# A minibinder for a PadR family transcriptional regulator

The target is a PadR family transcriptional regulator from Acetobacteraceae.

Target sequence: MGCAPGVARQRGGGGCGLGLGIGRRRGRVFDNGDLRLLIMALLAEKPRHGYEIIKALEQCVGQGYSPSPGVIYPTLTLLEELGHASVTEERAGRRLYALTEAGAADLEPNRPAVEAILSRLAAGPAHRGIPPQVLRAMEALAGSVRARVQARPLDAAGIEAVAAAIDAAARAIEDL

Starting binder sequence: SLRELMRRFAEAEGGREAREFYEMFERFARYEPRPYRRFARALRRGDRRELRRIFRRFFADFMDFFEPFVEFARRNQ

Predicted structure:
């Protein structure tokens, strides 16, 4: 699994903890070398458009992380220049990026580094100390809410029902 | 406003690619305040060269929307 085994699926949307864009160096959690490796891992799974790479990173990292296009596209250009990614134009001028044989060869010895990067990101401040099974449940809940809202807008009663369910879970947790 | 103009452009274009373009614009607006202001200024001045540079920098896999957007903006000032 390129981005990380067991990482959340295509669960879009913003989230809590925004304010830490991956393109901004906040301390030493993430750098350009880290981003390059993550992108190569995503391309190892399948060719992707730049937009799809951003969406995959959001889902892979979670915690409301959303990379800036100003960080992603220059990184893709660098990968092209290094010969690690290739680009083809598709319909509507969309650019499809793919990992080259040279890129795959460069990525494979660095798979442990990819896992280390993902581990550091999963341990971000908002999620520090949360057991993995609890974190998985929180991500699943967020995904269910997003899927329901995307399928059909909730009316006022539906919004209230969702909020009440979440509030009830929170109160139950506080009483432990 | 630039955000409203872009929203109207994406609605007029329609389809999945236009929706994705607009979502990318939302990230640009949120995370790139200086380039956002340059974009707005370039648009007001009709500075196609600067607009194209910004498109290539921040919207590289949406370049086919460049000419339609510039034309749409001209008509809908």
């Amino acid at each position: 699994m390129g981005c990380a085994p067991g990482v959340a699926r295509q669960r879009g949307g913003g989230g809590c903890g925004l304010g830490l864009g991956i393109g901004r160096r906040r301390g030493r959690v993430f750098d350009n070398g880290d981003l390059r490796l993550l992108i190569m891992a995503l391309l190892a799974e399948k060719p992707r458009h730049g937009y799809e790479i951003i969406k995959a990173l959001e889902q892979c990292v979670g915690q409301g992380y959303s990379p800036s296009p100003g960080v992603i596209y220059p990184t893709l250009t660098l990968l092209e220049e290094l010969g690690h990614a290739s680009v083809t134009e598709e319909r509507a001028g969309r650019r499809l990026y793919a990992l080259t044989e040279a890129g795959a060869a460069d990525l494979e010895p660095n798979r442990p580094a990819v896992e280390a990067i993902l581990s550091r990101l999963a341990a971000g401040p908002a999620h520090r100390g949360i057991p993995p099974q609890v974190l998985r449940a929180m991500e699943a809940l967020a995904g269910s809410v997003r899927a329901r809202v995307q399928a059909r807008p909730l009316d006022a009663a539906g919004i209230e029902a969702v909020a009440a369910a979440i509030d009830a879970a929170a109160r139950a947790i506080e009483d432990l | 406003s630039l955000r409203e103009l872009m929203r109207r452009f994406a609605e007029a274009e329609g389809g999945r690619e236009a929706r994705e373009f607009y979502e990318m614009f939302e990230r640009f607006a949120r995370y790139e305040p200086r380039p956002y202001r340059r974009f707005a200024r370039a648009l007001r001045r009709g500075d196609r060269r600067e607009l194209r540079r910004i498109f290539r920098r921040f919207f590289a896999d949406f370049m086919d929307f460049f000419e339609p957007f510039v034309e749409f903006a001209r008509r809908n000032q």

All structures and binding outcomes described here are computed predictions rather than measurements.

## 1. Phe59→Thr

For Phe59→Thr, the predicted call is far worse than the starting binder, which remains the reference. Binder Phe59, in a loop, only grazes target Tyr73, yet with threonine the binder cannot be placed reliably. That contact hardly explains the loss; the ring may instead support the loop's shape.

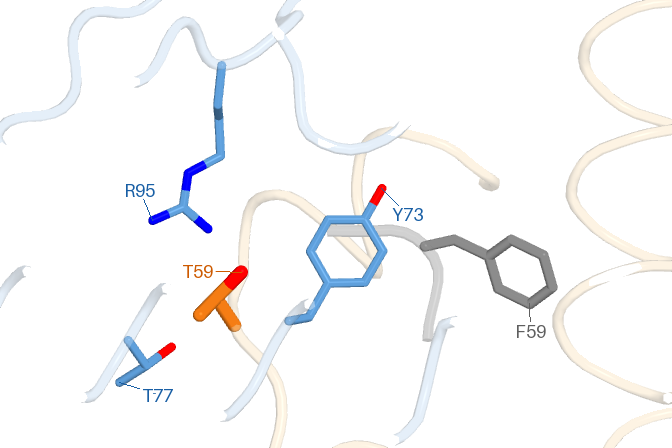
Phe59→Thr laid onto the earlier pose, with the old side chain gray, the new one orange and target Tyr73, Thr77 and Arg95 blue. Only one of the repeated predictions is pictured each time, with dashes for its possible hydrogen bonds; the text counts only contacts that most of the models share.

## 2. Phe28→Ala

Next is Phe28→Ala, which is predicted to reduce binding. Binder Phe28, in helix 2, brushes target Pro69, whereas alanine makes no lasting contact. Removing the ring may also leave a gap within the binder.

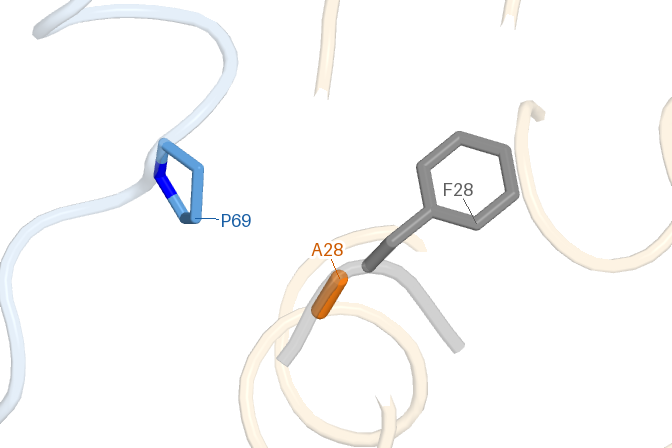
Phe28→Ala beside target Pro69.

## 3. Tyr31→His/Ala60→Pro

The modelled interaction of the Tyr31→His/Ala60→Pro design gains greatly in strength, and this becomes the reference. In helix 2, binder Tyr31 rests against target Ser66; histidine hydrogen-bonds to that residue's backbone and packs against target Ser68. Binder Arg30 also gains a hydrogen bond to target Ser66. Binder Pro60 keeps alanine's contact with target Tyr73 and may stiffen its own loop. This design alone cannot apportion the credit.

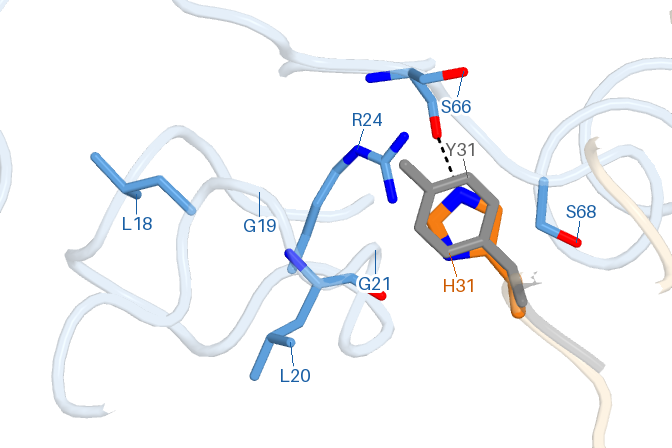
Tyr31→His with target residues including Arg24, Ser66 and Ser68.

## 4. Arg57→Leu

Arg57→Leu leaves the predicted hold on the target looser than in the reference. Binder Arg57, in helix 4, skims target Pro69, Gly70, Tyr73 and Pro74, while leucine retains only the light touch on Tyr73. Arginine's longer reach may collect weak contacts that matter together.

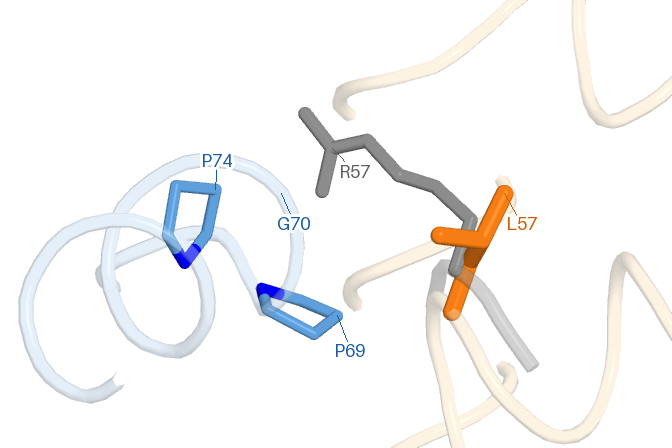
Arg57→Leu near target Pro69, Gly70 and Pro74.

## 5. Phe58→Gly

Placed in the reference, Phe58→Gly seems highly unfavorable to predicted binding. Binder Phe58, in helix 4, lies against target Gly70, where the lack of a side chain lets a ring approach closely. The mutant has no dependable bound arrangement, plausibly because glycine both removes this packing and loosens the helix.

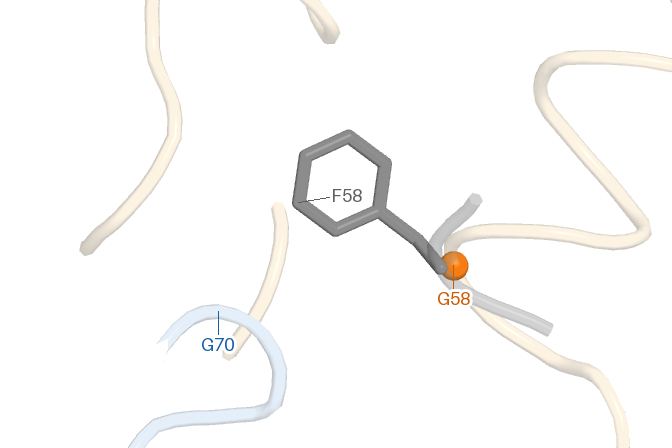
Phe58→Gly beside target Gly70.

## 6. Arg16→Glu/Met24→Asn

For Arg16→Glu/Met24→Asn, the computed call is worse than the reference. Both sit in helix 2. Glutamate removes a positive charge near target Arg94 but finds no stable partner. Binder Met24 spans target Tyr51, Ile54, Pro69 and Tyr73, whereas the shorter, polar asparagine reaches only Pro69. Lost hydrophobic packing is a plausible cause, although neither mutation is tested alone.

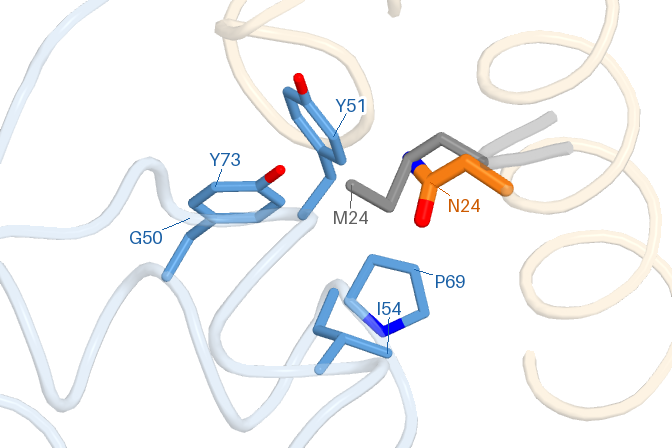
Met24→Asn among target Gly50, Tyr51, Ile54, Pro69 and Tyr73.

## 7. Arg30→Gly

Next is Arg30→Gly, which is predicted to do essentially nothing to binding. The hydrogen bond from this helix 2 position to target Ser66 disappears, suggesting that it is dispensable. The reference keeps arginine.

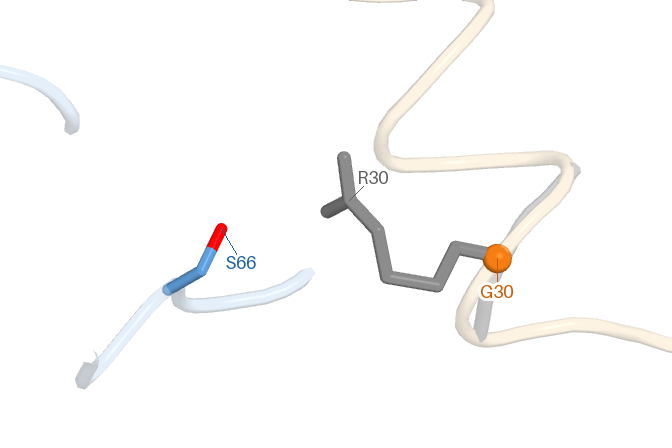
Arg30→Gly beside target Ser66.

## 8. Glu17→Met

The predicted interaction of the Glu17→Met design gains strength over the reference, and the mutation is carried forward. Binder Glu17, in helix 2, scarcely reaches target Ala92 and Arg94; methionine settles against target Tyr51 and Arg94. Its flexible, nonpolar chain probably suits the aromatic ring and arginine's hydrocarbon stem.

Nearby, binder Arg16 replaces binder Glu23 as a hydrogen-bond partner of target Tyr51, and binder Glu20 moves its salt bridge from target Arg94 to Lys55.

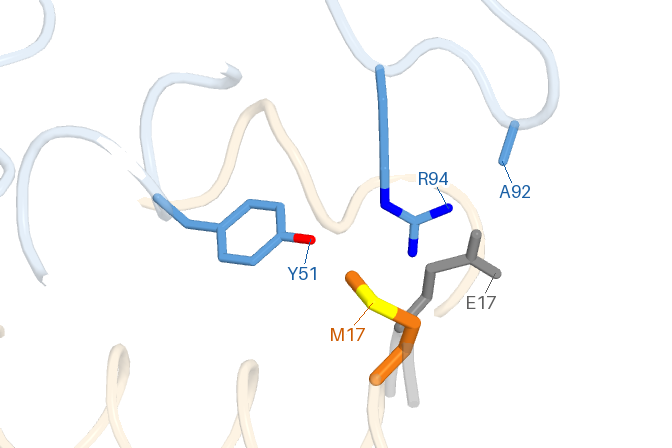
Glu17→Met with target Tyr51, Ala92 and Arg94.

## 9. Glu23→Tyr/Arg27→Gln

Glu23→Tyr/Arg27→Gln leaves the modelled hold much looser than in the reference. In helix 2, binder Glu23 only brushes target Lys55, while tyrosine packs against target Ile54 and Lys55 and hydrogen-bonds to Glu58. Binder Arg27 lies on target Ile54 and forms a salt bridge with Glu58; glutamine instead meets target Ser66 and Pro69. The new contacts may fail to repay the lost charge pair, though either mutation could be responsible.

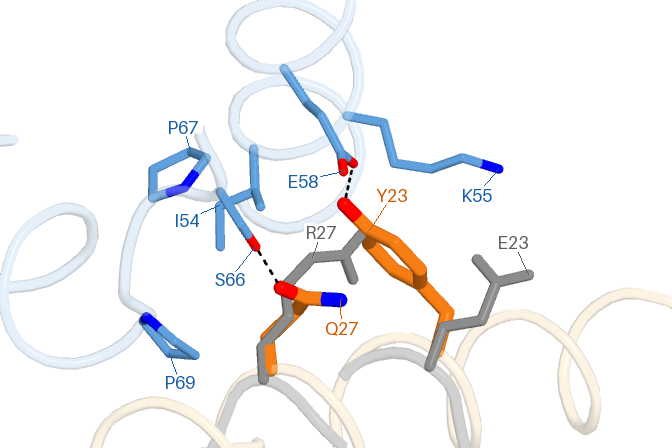
Glu23→Tyr/Arg27→Gln with target Ile54, Lys55, Glu58, Ser66, Pro67 and Pro69.

## 10. Met17→Asp

In the reference, Met17→Asp appears strongly unfavorable to computed binding. Aspartate forms salt bridges with target Arg91 and Arg94 but gives up methionine's packing, and the neighboring contacts gained in design 8 revert. Since both acidic residues fare worse than methionine, nonpolar contact with target Tyr51 seems more valuable here than complementary charge.

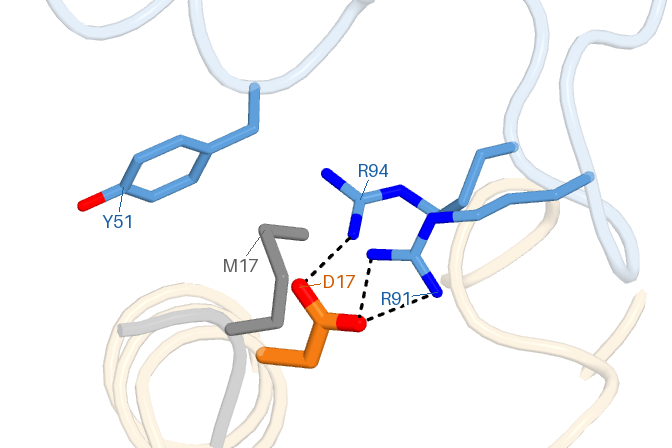
Met17→Asp with target Tyr51, Arg91 and Arg94.

## 11. Met17→Phe/Phe65→Met

For Met17→Phe/Phe65→Met, the predicted call is far worse than the reference. Binder Phe17 keeps contact with target Arg94 but loses target Tyr51, perhaps because a rigid ring adapts less readily than methionine. In helix 5, binder Phe65 grazes target Arg94, and its replacement makes no persistent contact. The two effects cannot be separated.

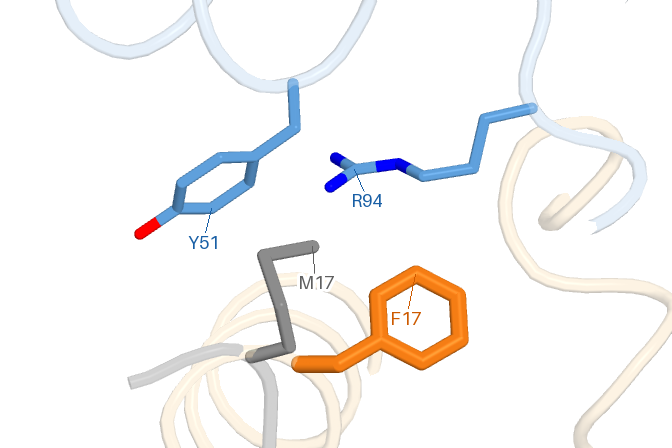
Met17→Phe with target Tyr51 and Arg94.

## 12. His31→Tyr

Next is His31→Tyr, which is predicted to leave binding about the same, so histidine stays. Tyrosine hydrogen-bonds to the backbone of target Gly64 instead of Ser66, and packs against target Ser66 instead of Ser68. Either ring apparently serves, which points to binder Pro60 as the likelier source of the gain in design 3, although the background now includes binder Met17.

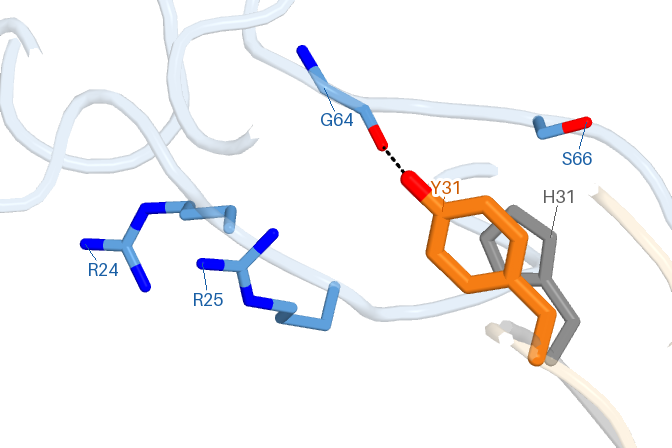
His31→Tyr, with the old binder laid onto the new pose, near target Arg24, Arg25, Gly64 and Ser66.

## 13. Asp64→Glu

The computed interaction of the Asp64→Glu design gains strength, and it becomes the reference. At this helix 5 position, both acids pack against target Ala92 and form a salt bridge with target Arg94. The extra methylene may ease that pairing, and binder Asp61 now also packs against target Arg94.

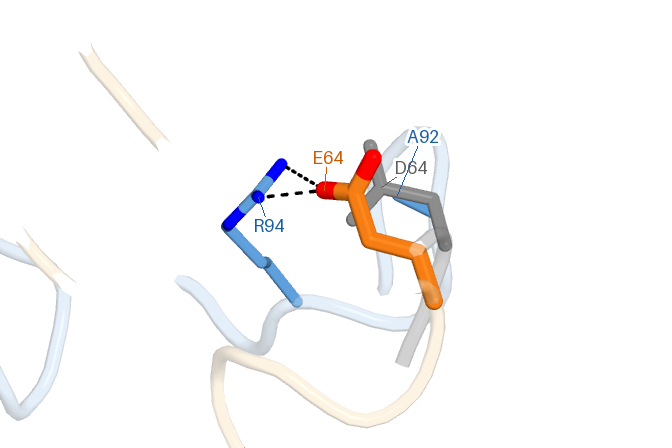
Asp64→Glu with target Ala92 and Arg94.

## 14. Glu64→Arg

Glu64→Arg leaves the expected hold far looser than in the reference. Contact with target Ala92 survives, but the salt bridge to target Arg94 is lost, and binder Arg16 and Met17 let go of target Tyr51. Negative charge, beyond length alone, appears to matter here.

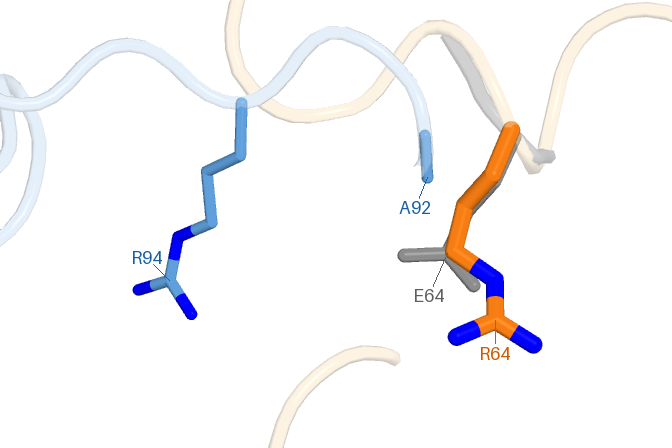
Glu64→Arg with target Ala92 and Arg94.

## 15. Arg27→Trp

Placed in the reference, Arg27→Trp seems very unfavorable to predicted binding. Tryptophan hydrogen-bonds to target Glu58 and covers the target loop from Ser66 to Pro69, but lacks arginine's salt bridge and its packing against target Ile54. Binder Met24, Arg30 and His31 lose contacts with that loop, possibly through crowding. As in design 9, a neutral replacement seems a poor substitute for arginine.

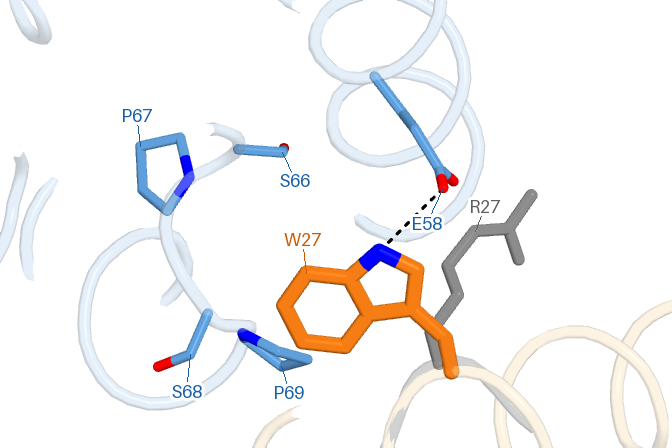
Arg27→Trp, with the old binder laid onto the new pose, near target Glu58, Ser66, Pro67, Ser68 and Pro69.

## What the predictions favor

The best binder is design 13, which carries Glu17→Met/Tyr31→His/Ala60→Pro/Asp64→Glu. Its interface is confidently modelled, and it is predicted to bind far better than the starting binder.

Final binder sequence: SLRELMRRFAEAEGGRMAREFYEMFERFARHEPRPYRRFARALRRGDRRELRRIFRRFFPDFMEFFEPFVEFARRNQ

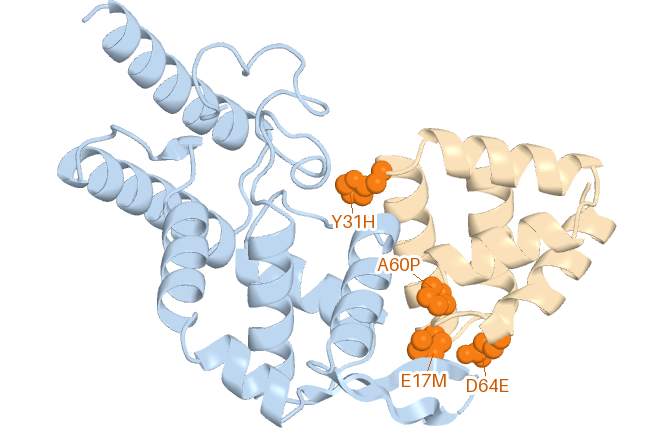
The final complex, with the target pale blue, the binder pale orange and side chains that differ from the start as orange spheres.

Along binder helix 2, the predictions favor flexible nonpolar side chains: Met17 against target Tyr51 and Arg94, and probably Met24 against target Tyr51, Ile54 and Pro69. They favor arginine at binder position 27, paired with target Glu58. Binder position 31 accepts histidine or tyrosine, and position 30 tolerates glycine.

Further along the binder, they favor Phe58 over target Gly70, probably Pro60 against target Tyr73, and the longer acid, Glu64, opposite target Arg94. Binder Asp61 hydrogen-bonds with target Gly50, Tyr51, Tyr73 and Arg94, though no mutation tests its importance.

The predictions disfavor an acid at binder position 17, a positive charge at 64 and a bulky neutral ring at 27. They also disfavor shrinking binder Phe28, Arg57 or Phe59, however lightly these touch the target.